Interviewer: A methionine on one of the target's helices sits among several hydrophobic binder side chains. The target is a DUF370 domain-containing protein from Bacillales, and the binder is a nanobody.

Target sequence: MYVDVGFSNYVEANKIVTISRPDSSPIRRMAQKAKEEGRYIDLTQGKKTRSVIVSSDQKGTIIIGSAVQTSTIISRLDRARAKYDSASIGEIKTLELIGEGSSEQ

Starting nanobody: QVQLQESGGGLEQPGGSLRLSCATSGVSLDRALMGWYRQAPGKQRELVATFLSPRFTDYADFVEGRFTISRDNAKNTVYLQMNGLRPEDTAVYYCHANFLSVRRGRILDYWGQGTQVTVSS

How do they meet?

Designer: That residue is the target's Met30, surrounded by binder Leu33 from CDR1 and Leu52 and Phe56 from CDR2. CDR3 lies along the target's strand from Val17 to Ile19. Numbering is sequential along each chain, with no antibody scheme. All structures and outcomes here are computed, not measured.

Interviewer: Call the best design so far the parent. Would it bind better or worse after changing Ile107 to Val?

Designer: Neither; predicted binding is similar, so the parent stays. In CDR3, the shorter valine keeps contact with target Ile74 but gives up Thr18 and Ile19, apparently at little cost.

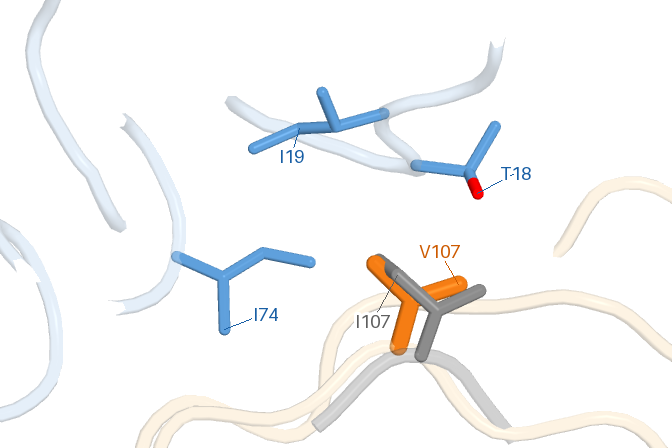
Ile107 to Val, with the old side chain gray, the new one orange, and target Thr18, Ile19 and Ile74 blue. Dashes in these pictures mark polar contacts in a single prediction; only those that persist from model to model count as bonds in the text.

Interviewer: Suppose someone changes Ser101 to Tyr and Tyr110 to His. Is that an upgrade?

Designer: No, a large predicted downgrade. Neither CDR3 residue holds a steady target contact in the parent, yet this design cannot be placed reliably on the target. The contacts don't explain why.

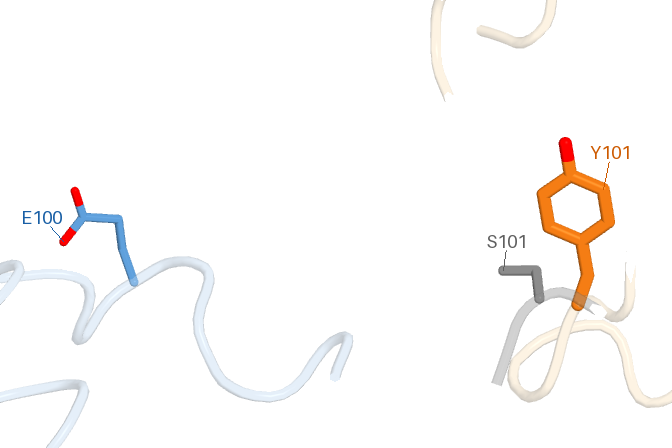
Ser101 to Tyr, with target Glu100.

Interviewer: Would Ser101 to Tyr alone be worth keeping?

Designer: No, predicted binding declines sharply, again without a dependable pose. This substitution is enough to do the damage. Since the serine has no lasting contact to lose, I infer that a bulky ring may disturb the loop's shape or fit.

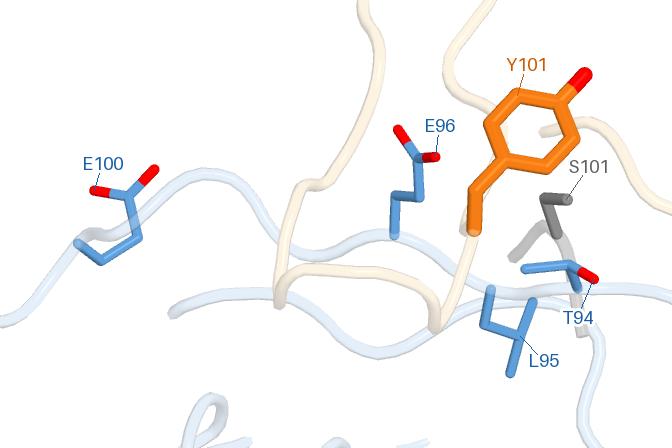
Ser101 to Tyr, with target Thr94, Leu95, Glu96 and Glu100.

Interviewer: Is a design with Arg55 to Ser, Val102 to Ile and Ile107 to Val predicted to improve on the parent?

Designer: Yes, an improvement, and it becomes the parent. In CDR2, Arg55 grazes target Lys33 and Arg39, while serine grazes only Arg39, possibly easing repulsion between positive charges. In CDR3, position 102 trades a backbone hydrogen bond to target Arg81 for packing against Ala13, and Val107 retains only target Ile19. No single substitution can take the credit.

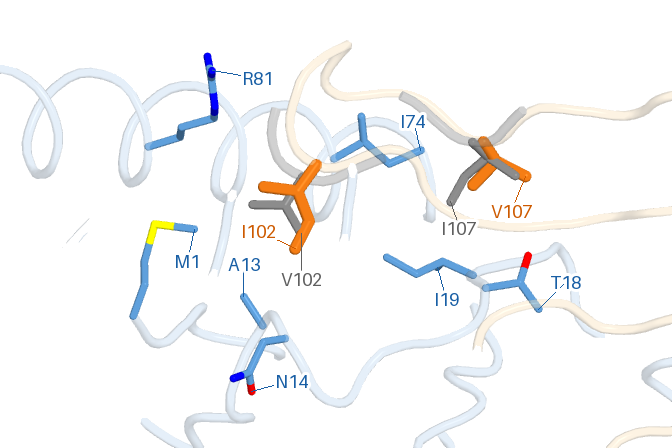
Val102 to Ile and Ile107 to Val, with target Ala13, Thr18, Ile19, Ile74 and Arg81.

Interviewer: Is binding better or worse after Arg31 to Thr and Arg103 to Pro?

Designer: Far worse, by prediction. Arg31 in CDR1 hydrogen-bonds to the backbone of target Asn14 and Ile16, whereas threonine merely brushes Val17. Position 103 in CDR3 skims target Arg81 either way. The lost bonds are the likelier cause, though proline could also constrain the loop.

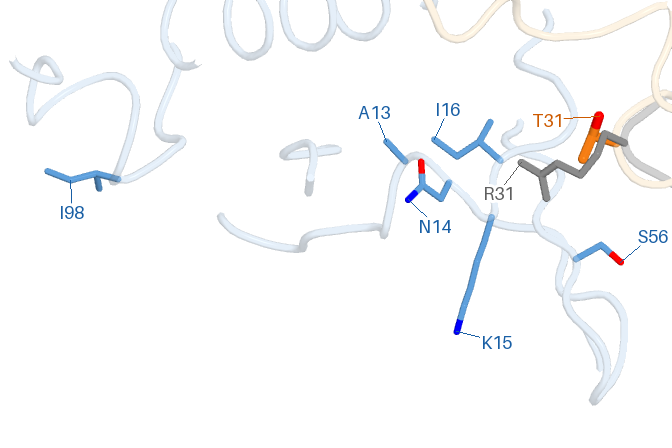
Arg31 to Thr, with target Ala13, Asn14, Lys15 and Ile16.

Interviewer: Suppose the substitutions are Arg31 to Lys, Phe56 to Leu and Ser101 to Asp. An upgrade?

Designer: No, a predicted downgrade. Lysine keeps the bond to target Asn14 but not Ile16. Phe56 nestles among target Met30, Lys33, Ala34, Arg39, Thr61 and Ile63, of which leucine holds only Arg39 and Thr61. Asp101 finds no steady partner. Binder Thr50 gains contact with target Pro26, but that seems insufficient compensation.

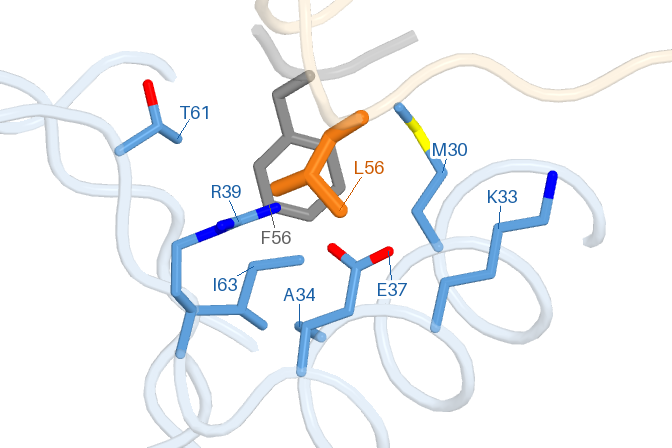
Phe56 to Leu, with target Met30, Lys33, Ala34, Arg39, Thr61 and Ile63.

Interviewer: Would Phe56 to Glu with Arg104 to Asn be worth adopting?

Designer: No, computed binding falls steeply, and no credible pose emerges. Arg104 in CDR3 has no stable target contact, so suspicion falls on putting a charge where the phenyl ring meets largely nonpolar surfaces.

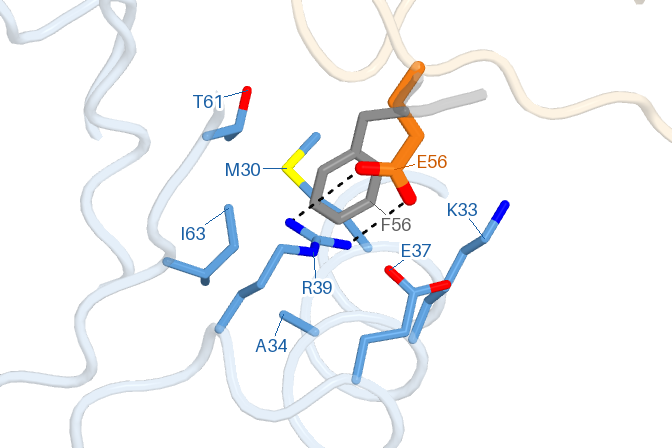
Phe56 to Glu, with target Met30, Lys33, Glu37, Arg39 and Ile63.

Interviewer: Does Phe56 to Ala with Ser101 to Asn improve on the parent?

Designer: No, it is a predicted step backward. Alanine leaves only a faint touch on target Thr61, and Asn101, like serine, makes no steady contact. Losing the ring's broad packing is the plausible cost.

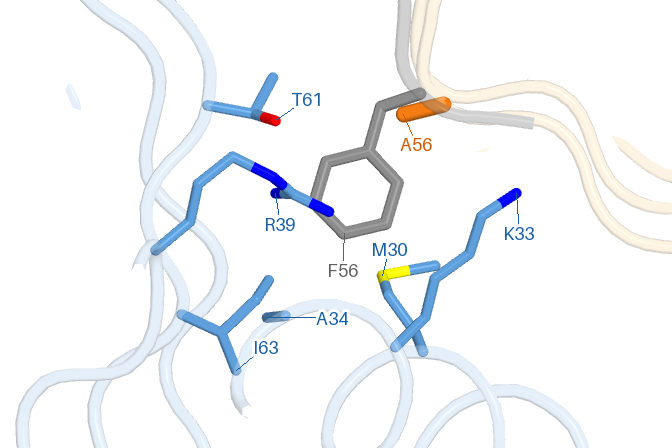
Phe56 to Ala, with target Met30, Lys33, Ala34, Thr61 and Ile63.

Interviewer: Would it bind better or worse with Thr50 to Phe and Arg103 to Tyr?

Designer: Neither; binding is expected to be similar, and the parent stays. In CDR2, Phe50 presses against target Pro26 and Met30, which threonine only grazes. However, binder Leu52 loses target Met30, and binder Asp58 loses its packing and salt bridge with target Arg29. Position 103 still just skims target Arg81. The gains and losses may cancel.

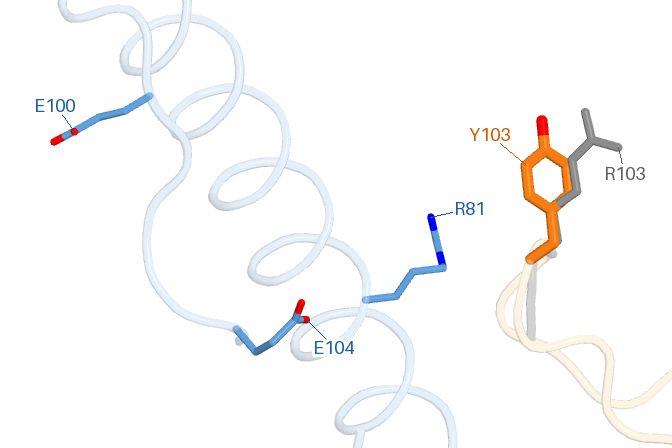
Arg103 to Tyr, with target Arg81, Glu100 and Glu104.

Interviewer: Suppose Thr50 goes to Ser, Phe56 to Trp and Val107 to Glu. Is that an upgrade?

Designer: No, a severe predicted downgrade, with no trustworthy pose. Tryptophan may be too large for the phenylalanine's niche, glutamate may suit target Ile19 poorly, and serine removes a methyl group near target Pro26 and Met30. Their effects can't be separated.

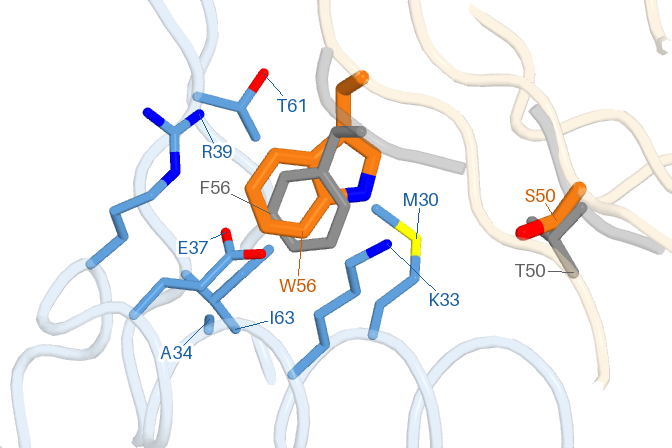
Phe56 to Trp and Thr50 to Ser, with target Met30, Lys33, Arg39 and Ile63.

Interviewer: Are Val27 to Gln, Asn98 to Lys and Leu100 to Gln worth keeping?

Designer: No, modelled binding drops greatly, and the placement becomes uncertain. In the parent's CDR3, Asn98 hydrogen-bonds to target Thr18, while Leu100 rests against target Ile16 and Leu77 and pairs backbones with Val17. A long charged residue and a polar one could disrupt that arrangement. Val27 in CDR1 has no steady contact to lose.

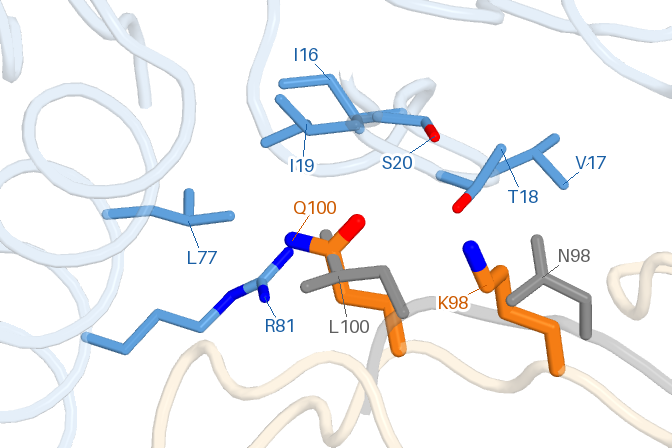
Leu100 to Gln and Asn98 to Lys, with target Ile16, Val17, Thr18 and Leu77.

Interviewer: Is Gly26 to Gln with Ser101 to Lys predicted to be an improvement?

Designer: No, a long step backward, without a reliable pose. Neither Gly26 in CDR1 nor Ser101 steadily touches the target, so contacts offer no explanation. Position 101 may dislike large side chains: designs with aspartate or asparagine there retain a pose, while those with tyrosine or lysine don't.

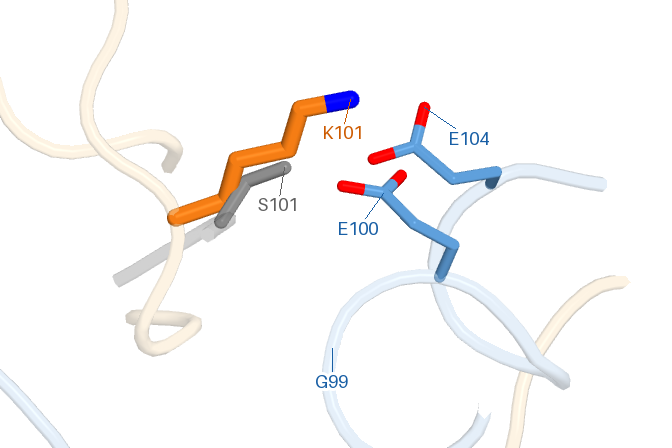
Ser101 to Lys, laid onto the parent's pose, with target Gly99, Glu100 and Glu104.

Interviewer: Better or worse after Leu33 to Met?

Designer: Better, the prediction says, and this becomes the parent. Leucine contacts target Met30, whereas methionine reaches Pro26 and Ile27. Binder Asp58 picks up target Met30, while binder Leu52 lets go of target Val17. The flexible, unbranched chain probably fits the start of that helix better.

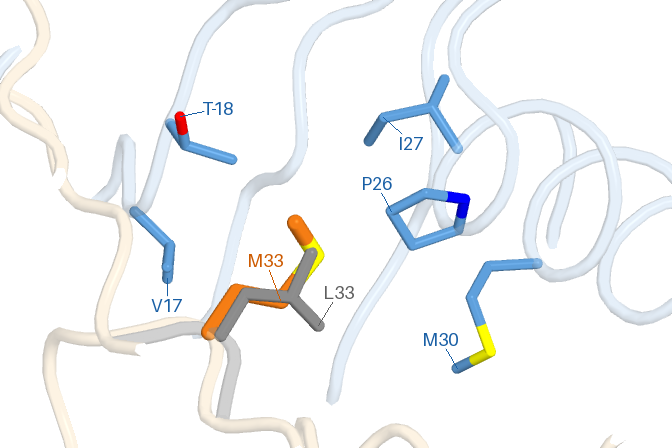
Leu33 to Met, with target Pro26, Ile27 and Met30.

Interviewer: Suppose Ser28 goes to Asp and Gly105 to Ala. Would that be an upgrade?

Designer: Yes, a predicted upgrade, and both carry forward. In CDR3, glycine only brushes target Ile74 and Asp78, while alanine settles against Asp78. Position 28 in CDR1 has no steady contact before or after. The added methyl may supply packing or steady the loop, but Asp28 could contribute too.

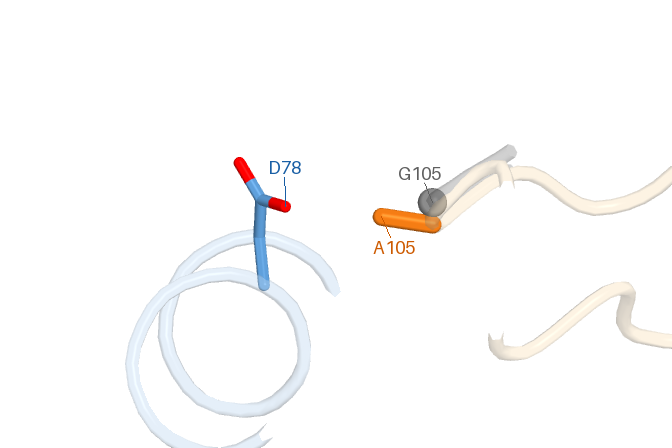
Gly105 to Ala, with target Asp78.

Interviewer: Would Phe99 to Leu, Leu100 to Glu and Ile102 to Tyr be worth adopting?

Designer: No, predicted binding declines heavily, leaving no convincing pose. In the parent's CDR3, Phe99 lightly touches target Val17 and Thr18, and Ile102 meets target Ala13 and Arg81. Replacing Leu100 with a charge beside target Ile16 and Leu77 looks especially costly, though that is an inference.

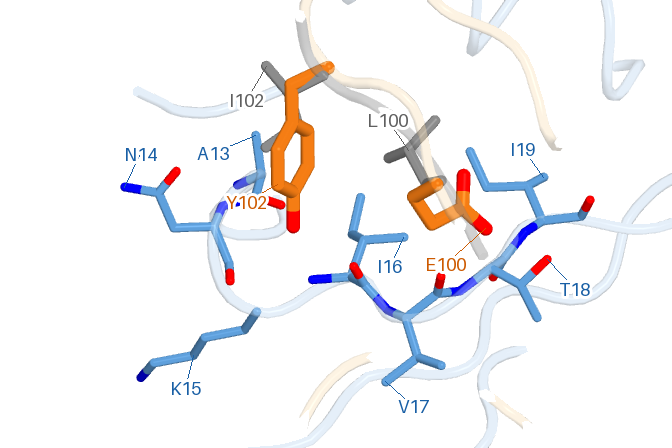
Leu100 to Glu and Ile102 to Tyr, laid onto the parent's pose, with target Ala13, Ile16, Val17 and Thr18.

Interviewer: Does Met33 to Ile with Val107 to Ile improve on the parent?

Designer: No, it is predicted to be a step backward. Ile33 contacts target Thr18 and Met30 instead of Pro26 and Ile27, while Ile107 adds target Thr18 and Ile74. Elsewhere, binder Leu47 loses target Ser25, binder Asp58 loses target Met30, and binder Asp61 loses its salt bridge to target Arg29. Since the earlier exchange at 107 alone changes little, branching at 33 seems the likelier cause.

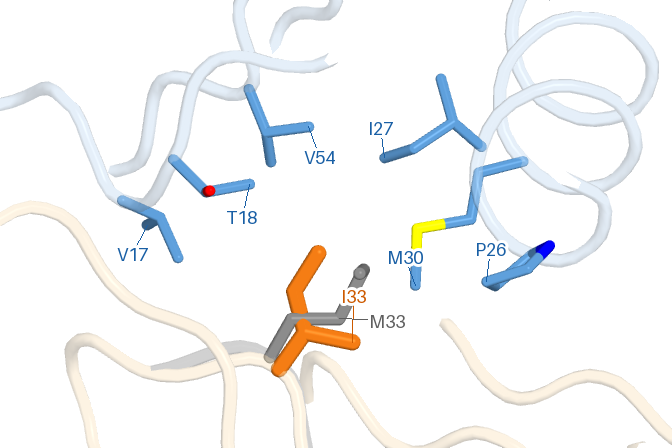
Met33 to Ile, with target Thr18, Pro26, Ile27 and Met30.

Interviewer: Which design comes out best overall?

Designer: The one combining Ser28 to Asp, Leu33 to Met, Arg55 to Ser, Val102 to Ile, Gly105 to Ala and Ile107 to Val. It is predicted to bind far better than the start, with a confidently modelled interface.

Its sequence: QVQLQESGGGLEQPGGSLRLSCATSGVDLDRAMMGWYRQAPGKQRELVATFLSPSFTDYADFVEGRFTISRDNAKNTVYLQMNGLRPEDTAVYYCHANFLSIRRARVLDYWGQGTQVTVSS

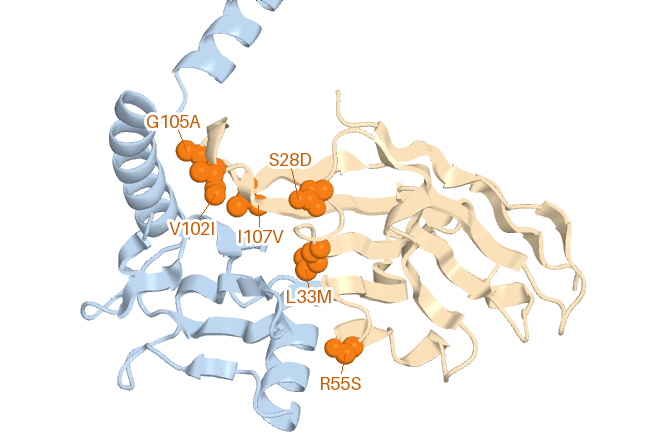
The whole final complex, with the target pale blue, the binder pale orange and side chains that differ from the start as orange spheres.

Interviewer: What does this target want from a binder?

Designer: Around the target's Met30 helix, the predictions favor well-fitted hydrophobic side chains: phenylalanine at binder position 56, leucine at 52 and flexible methionine at 33. Acidic binder residues at 58 and 61 pair with target Arg29, and a small serine at 55 hydrogen-bonds to target Arg39.

Along the target's stretch from Ala13 to Ile19, they favor binder Arg31 for backbone hydrogen bonds, Asn98 for a polar contact, and nonpolar Leu100, Ile102 and Val107. Binder Ala105 adds a small contact with target Asp78.

They disfavor bulk at binder position 101, polar or charged replacements at 100, shorter side chains at 31, branching at 33, and smaller, larger or charged replacements at 56. Most of those warnings rest on combined substitutions; the cleanest predicted evidence is for methionine at 33 and against tyrosine at 101.